# Side-chain replacements in a minibinder against polyketide cyclase

The target is polyketide cyclase.

Target sequence: MLHAFDESATIAGDLDAIWRTVSDVAGWSTWDPHVLESGTDTPFEVGGGGWTISRIVKGRRSYFKLVEVDPGRGYTTESPMPLGKMLIINKYEQAGPGLVKLSRRVEVHGGFAPVYGFFWAKAFQADTRATFEELGREIKLRATRAETSR

Starting binder sequence: SFLSEEEKRRAVAILRMSPEEFAAEARRIIESQGIVSPEQAERLVAEDRRFFEENRESMKAILRRHGIPVD

Predicted structure:
Amino acid sequence: MLHAFDESATIAGDLDAIWRTVSDVAGWSTWDPHVLESGTDTPFEVGGGGWTISRIVKGRRSYFKLVEVDPGRGYTTESPMPLGKMLIINKYEQAGPGLVKLSRRVEVHGGFAPVYGFFWAKAFQADTRATFEELGREIKLRATRAETSR
Amino acid sequence: SFLSEEEKRRAVAILRMSPEEFAAEARRIIESQGIVSPEQAERLVAEDRRFFEENRESMKAILRRHGIPVD
């Protein structure tokens, strides 16, 4: 059984700035409105991982493993779900001078997929649109901090 | 929102699982994935059971409002 959705947006930024921000797992909770808490003890590479607490399921720590990492271009996480798993597939590509296309596909596999699709998928899909907007804002903020710190 | 009739039946079947049945199936799947340590797996199964127990009746109520019969 499978439930899936796709979201995309084009934002101002560059691939290196996006990569530095999205590969900073501990920092996700400071800018991503979907993420209340996040952490990691491993490098951002295949076989590494971390955990999050989402605003949608506040009482549940979701552990993830990095199953695909293409530096500057994208990554995929695999997480346990009740009765199954979730894949979050992230891709970043140049869309023009100073513009990057962000894409996310979320796949829920297993016996829980129909329940997830009915109750939570729309909320996560809406959160993903907000995540893309706030990523654009966070990139600008980090660029300002880097200038001040030099 | 646009679940097939088969998907609706599966959602109802899951919501009818006892907490013990839900936790047992969650444990089997988590253990097969190799993502978390045994200690993390124990915590996650407890969290999944609590999540299911806390949300079951509200999820049933929502299904009833959409005309999907649940007990």
């Amino acid at each position: 059984m499978l439930h899936a959705f796709d979201e995309s947006a084009t934002i101002a930024g560059d691939l290196d700035a996006i990569w530095r921000t999205v590969s900073d797992v501990a920092g996700w909770s400071t800018w991503d409105p979907h993420v209340l808490e996040s952490g990691t003890d491993t490098p951002f590479e295949v076989g590494g991982g971390g955990w999050t607490i989402s605003r949608i399921v506040k009482g549940r720590r979701s552990y993830f493993k990095l199953v695909e990492v293409d530096p500057g271009r994208g990554y995929t996480t695999e997480s346990p779900m009740p009765l199954g798993k979730m894949l979050i597939i992230n891709k970043y590509e140049q869309a023009g001078p100073g513009l990057v296309k962000l894409s996310r596909r979320v796949e829920v596999h297993g016996g829980f997929a129909p329940v997830y699709g009915f109750f939570w998928a729309k909320a996560f899909q809406a959160d993903t649109r907000a995540t893309f907007e706030e990523l654009g804002r966070e990139i600008k903020l980090r660029a300002t901090r880097a200038e001040t710190s030099r | 929102s646009f679940l097939s009739e088969e998907e609706k039946r599966r959602a109802v079947a899951i919501l009818r699982m006892s907490p013990e049945e839900f936790a047992a199936e969650a444990r089997r799947i988590i253990e097969s994935q190799g993502i978390v340590s045994p200690e993390q797996a124990e915590r996650l199964v407890a969290e999944d059971r609590r999540f299911f127990e806390e949300n079951r009746e509200s999820m049933k109520a929502i299904l009833r409002r959409h005309g999907i019969p649940v007990d």

All structures and effects on binding described here are predicted by a model, not measured at the bench.

## 1. V36F

V36F is expected to reduce affinity, so the starting design remains the incumbent. The binder's V36 sits in a loop and rests against target Y63. With phenylalanine there, the model cannot place the binder reliably, which suggests that the site has little room for a ring.

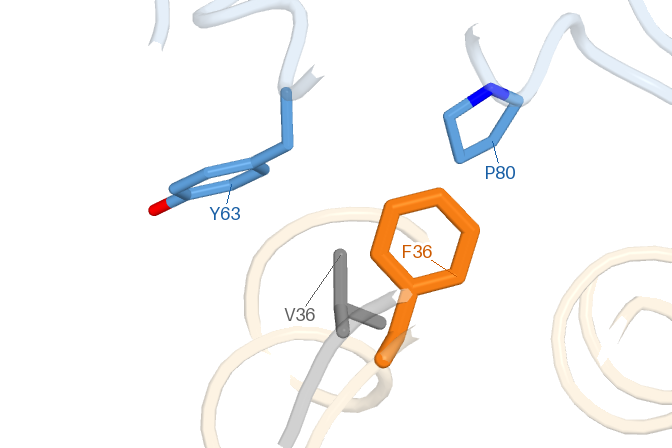
V36F overlaid on the incumbent's pose near target Y63 and P80, with the old side chain gray, the new one orange and target residues blue. The close-ups each come from a single predicted structure, whose polar contacts are dashed; the discussion ignores those that don't recur across predictions.

## 2. R43L, D48I and I62Y

With R43L, D48I and I62Y together, the binder is less likely to bind, by the model, and the variant is dropped. All three lie in helix 3. Binder R43 hydrogen-bonds to target Y63, although it sits near the like-charged R61. Binder D48 forms a salt bridge with target R60, and I62 lies against target F118 and F119.

Leucine and isoleucine cannot supply those polar interactions, and tyrosine adds bulk. The variant has no dependable pose, and no single replacement can be blamed.

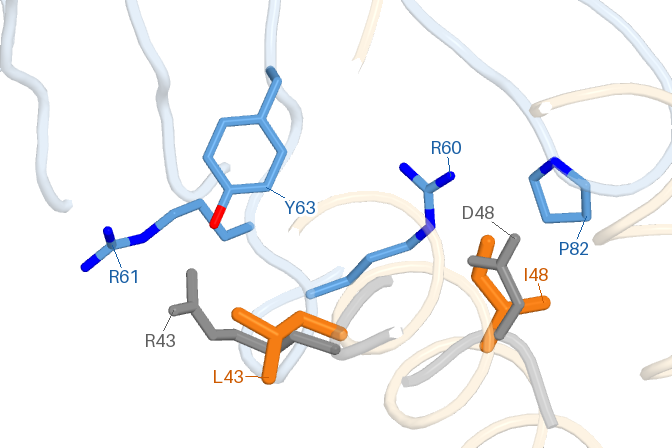
D48I and R43L overlaid on the incumbent's pose, with target R60, R61, Y63 and P82.

## 3. I14V, R50L and L63K

Combining I14V, R50L and L63K is expected to reduce affinity, and the incumbent stays. Binder I14, in helix 1, touches target L83 and G111. In helix 3, R50 has no consistent partner, while L63 meets target F118. Putting a charge into that hydrophobic contact could be costly, but the variant's placement is uncertain and the three effects cannot be separated.

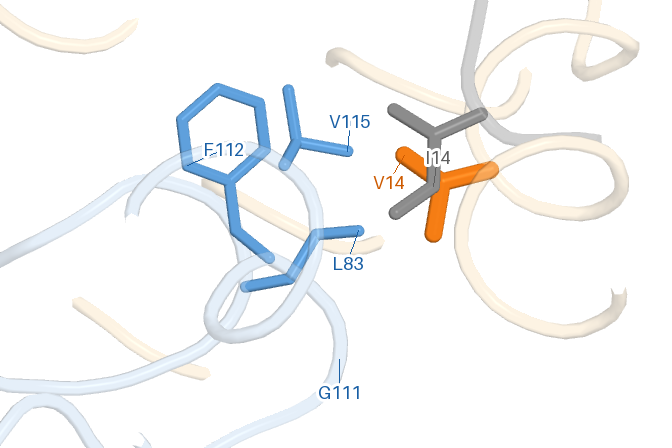
I14V with target L83, G111, F112 and V115.

## 4. F22K

The model rates F22K less likely to bind, and it is discarded. From helix 2, the binder's F22 presses on target L83, whereas the lysine variant finds no convincing pose. A flexible, charged side chain is probably a poor substitute for a ring against this nonpolar loop residue.

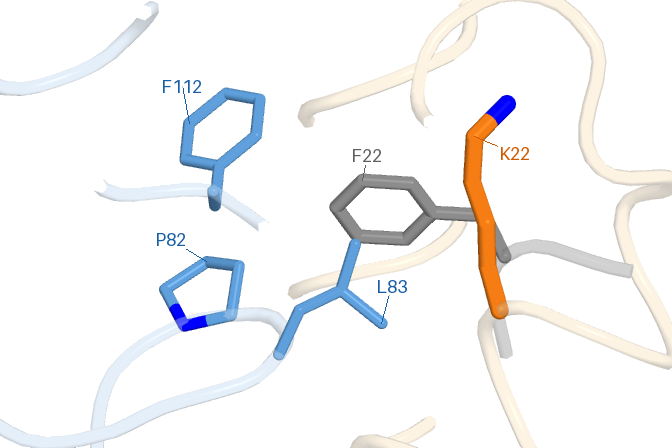
F22K with target P82, L83 and F112.

## 5. Q33R, I35V and E47R

Q33R, I35V and E47R together leave predicted affinity about the same, and the incumbent is kept. Binder Q33, in helix 2, touches target P80 and hydrogen-bonds to the G84 backbone, while arginine only grazes L83 and G84. Shortening the binder's loop residue I35 removes its steady contacts with target K65, E78, S79 and P80. In helix 3, E47 merely brushes target G59 to R61, and R47 settles against P80.

The pose shifts, giving up contacts with target L83 and G84 and adding others with P114, G117 and F118. These gains and losses may roughly cancel.

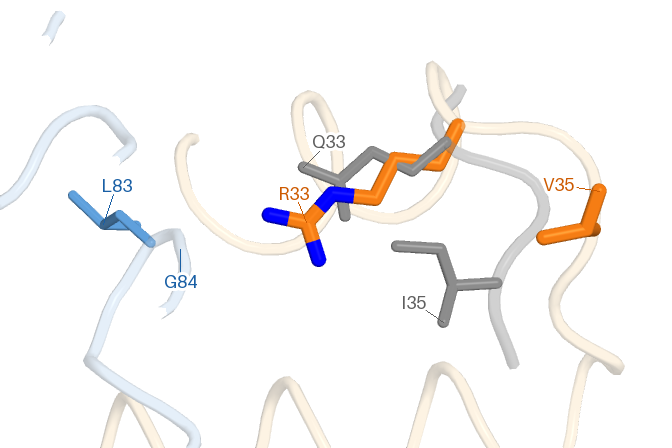
I35V and Q33R near target L83 and G84, with the old binder overlaid on the new pose.

## 6. E7D

E7D is expected to make little difference to affinity and is not adopted. At this helix 1 position, both acids touch target P114, so the contact seems not to need glutamate's length. Nearby, binder R10 loses touch with target M1.

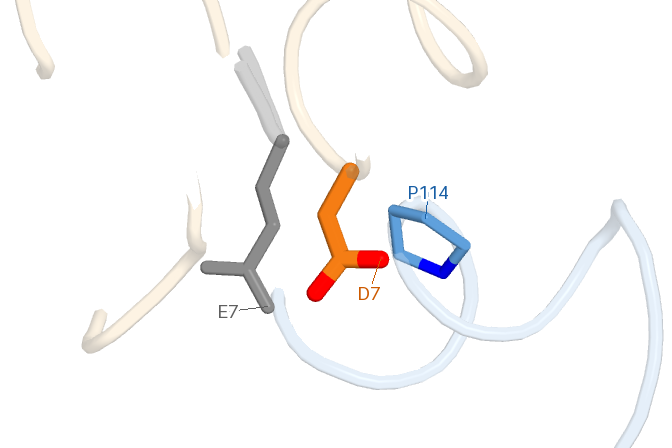
E7D beside target P114.

## 7. V36M

By the model, V36M is less likely to bind, so valine stays. The incumbent's loop contact with target Y63 gives way to an unresolved pose. Methionine is flexible, yet fares poorly just as phenylalanine does, suggesting that this position prefers a compact, branched side chain.

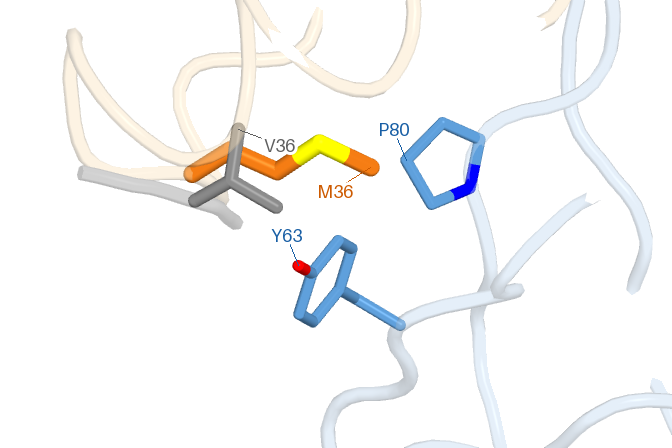
V36M overlaid on the incumbent's pose, with target Y63 and P80.

## 8. E25Y

A reduction in affinity is expected from E25Y, which is set aside. Binder E25, in helix 2, lies against target L83. Tyrosine might seem a natural partner for leucine, but the model yields no trustworthy pose. Crowding is possible, though the contacts do not establish the cause.

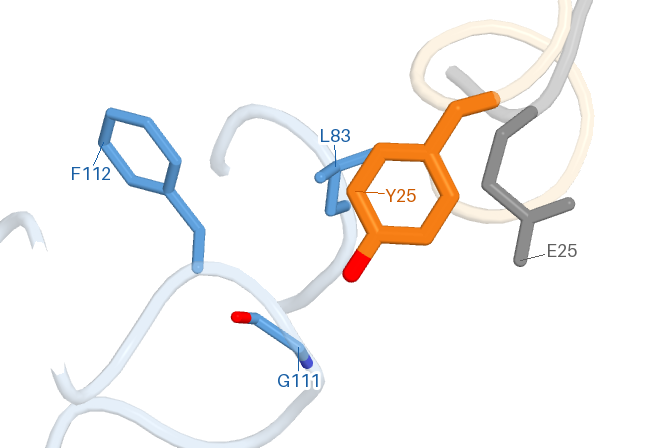
E25Y overlaid on the incumbent's pose, with target L83, G111 and F112.

## 9. E6A, R10Q and A26D

The variant carrying E6A, R10Q and A26D is far more likely to bind, by the model, and becomes the incumbent. In helix 1, E6 has no steady contact, and alanine just brushes target M1. Binder Q10 keeps arginine's contacts with target M1 and P114 and adds a hydrogen bond to the G111 backbone. In helix 2, A26 hardly reaches target L83, whereas D26 hydrogen-bonds to its backbone. Binder E47 also comes to rest on target R60.

Loops often leave backbone groups free for hydrogen bonding, and the two new bonds plausibly anchor both helices. The credit still belongs to the three replacements jointly.

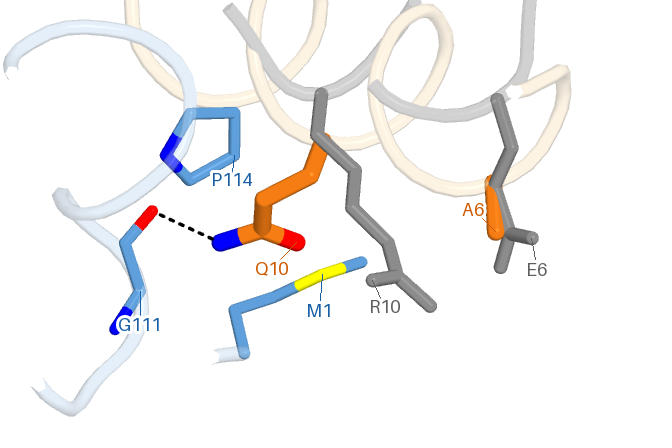
R10Q and E6A with target M1, G111 and P114.

## 10. I35P

I35P is expected to reduce affinity sharply and is rejected. Binder I35 spans target K65, E78, S79 and P80, but proline holds no steady contact. The hydrogen bonds from binder Q10 to target G111 and from Q33 to G84 also vanish, despite new contacts with target P82, V115 and K122.

The variant containing I35V also loses this position's contacts, without a net penalty. Proline's restricted backbone may therefore do additional harm by reshaping the loop.

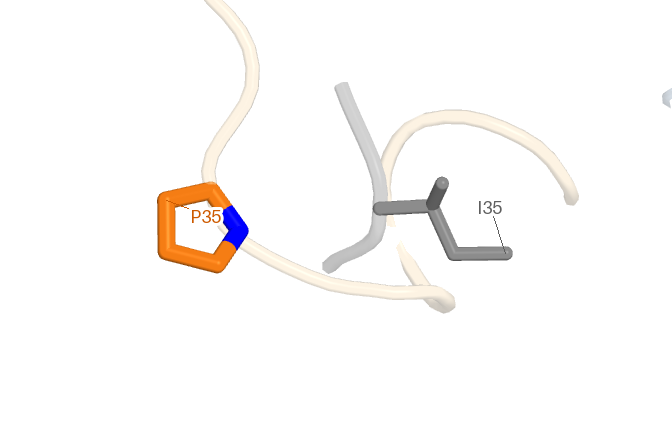
I35P, with the old binder overlaid on the new pose and no target residue near enough to draw.

## 11. I14V

On its own, I14V is expected to enhance affinity, and this variant takes over as incumbent. Binder I14 now touches target L83 and F112, and valine keeps both while adding V115. The smaller side chain may let helix 1 nestle closer, even though contacts lapse between binder I35, E47 and F51 and target K65, R60 and F112, respectively.

This casts suspicion on R50L or L63K in variant 3, although that variant has a different background.

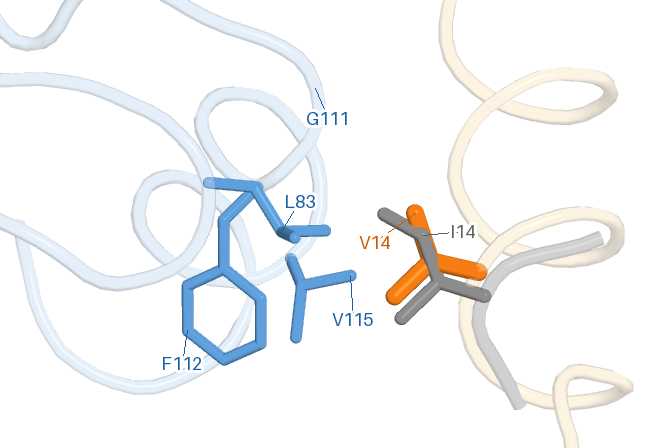
I14V among target L83, G111, F112 and V115.

## 12. I62T

I62T makes the binder more likely to bind, by the model, and joins the incumbent. Isoleucine and threonine both meet target F119 from helix 3, and binder I35 gains a contact with target K85. A smaller, more polar residue may suit a partly exposed position, but the contacts do not clearly explain the gain.

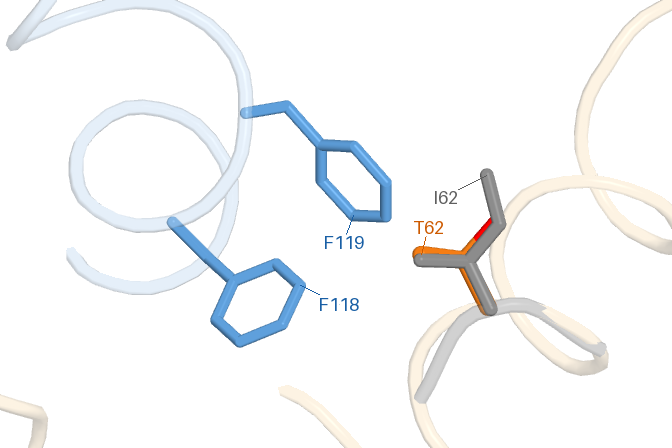
I62T beside target F118 and F119.

## 13. T62D

Predicted affinity is essentially unchanged by T62D, so threonine is retained. Aspartate still touches target F119. Tolerance of a charge supports the idea that binder position 62 lies at the interface's rim, within reach of water.

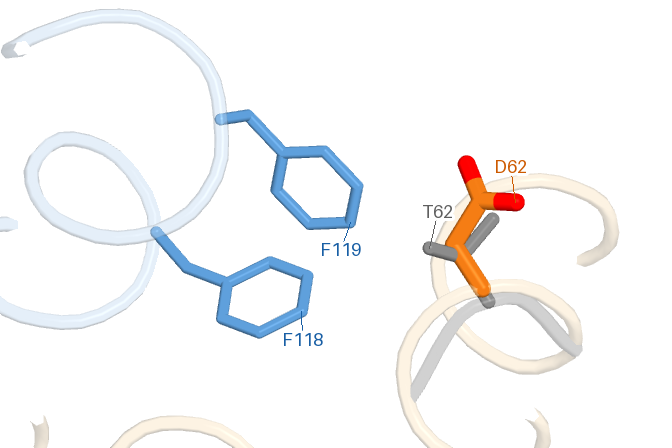
T62D beside target F118 and F119.

## 14. F22Y

F22Y is about as likely to bind as the incumbent, by the model, and is not carried forward. Binder F22 now contacts target P82, L83 and F112. Tyrosine keeps the last two, while binder I35 loses target K85. Given the result with lysine, the aromatic ring appears to be what matters.

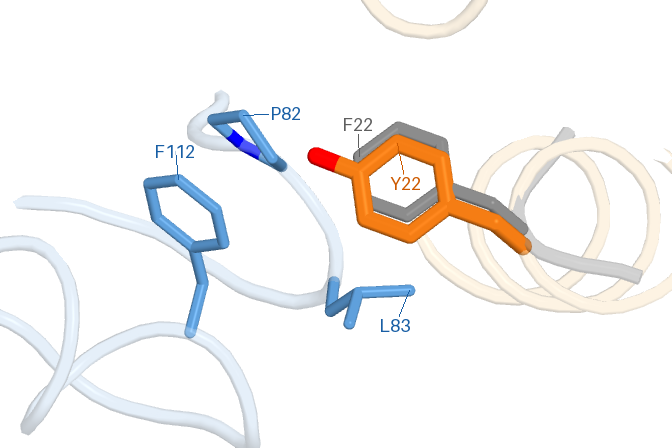
F22Y with target P82, L83 and F112.

## 15. E7Q

No appreciable change in affinity is expected from E7Q, and glutamate stays. Glutamine preserves the contact with target P114, which binder A11 now also reaches, while binder Q10 loses its packing against target M1 and G111. Neither charge nor exact length seems critical at position 7.

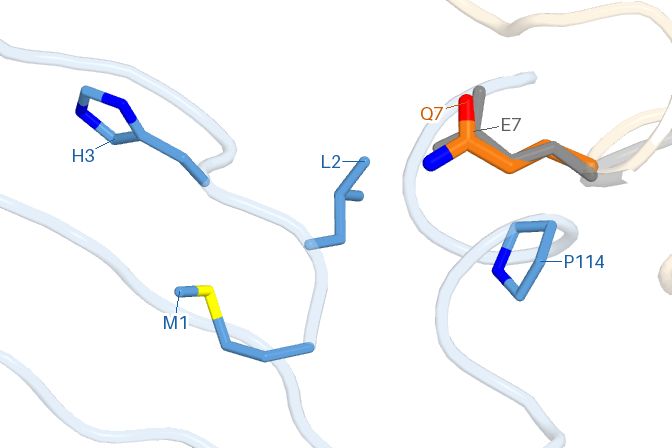
E7Q with target M1, L2, H3 and P114.

## 16. F51L

The model finds F51L similarly likely to bind, and the incumbent stands. In helix 3, binder F51 leans on target W120, whereas leucine meets R60 instead. Binder R50 gains a hydrogen bond to the target's G59 backbone, and I35 loses target K85. The new interactions may offset the missing aromatic contact.

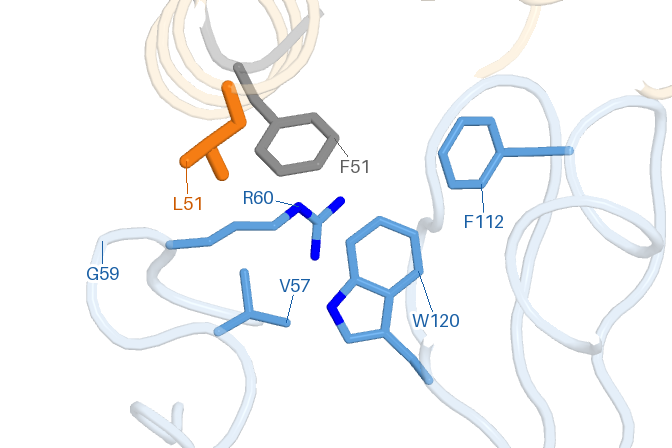
F51L with target V57, G59, R60, F112 and W120.

## What the target wants from a binder

The best design is variant 12, carrying E6A, R10Q, I14V, A26D and I62T. It has a confidently predicted interface and, by the model, is far more likely to bind than the starting design.

Final binder sequence: SFLSEAEKRQAVAVLRMSPEEFAAEDRRIIESQGIVSPEQAERLVAEDRRFFEENRESMKATLRRHGIPVD

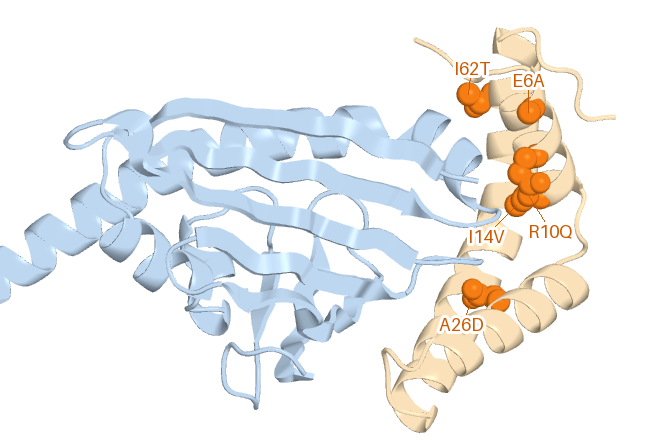
The final complex, with the target pale blue, the binder pale orange and side chains that differ from the start as orange spheres.

The predictions favor nonpolar packing around target L83 and F112, with a small branched residue at binder position 14 and an aromatic ring at 22. Around this patch, binder Q10, D26 and Q33 hydrogen-bond to the backbones of target G111, L83 and G84. The binder's loop is best served by isoleucine at 35 and valine at 36, covering target P80 and Y63.

Along helix 3, the favored design keeps R43 bonded to target Y63 and D48 paired with target R60, though neither is tested alone. Binder F51, M59, L63 and H66 cover target F118, F119 and W120, helped at F118 by binder F2 and L3. Position 62 suits a small polar residue, while 7 and 51 accept conservative replacements.

The predictions argue against larger side chains at binder position 36, lysine at 22, tyrosine at 25 and, most strongly, proline at 35.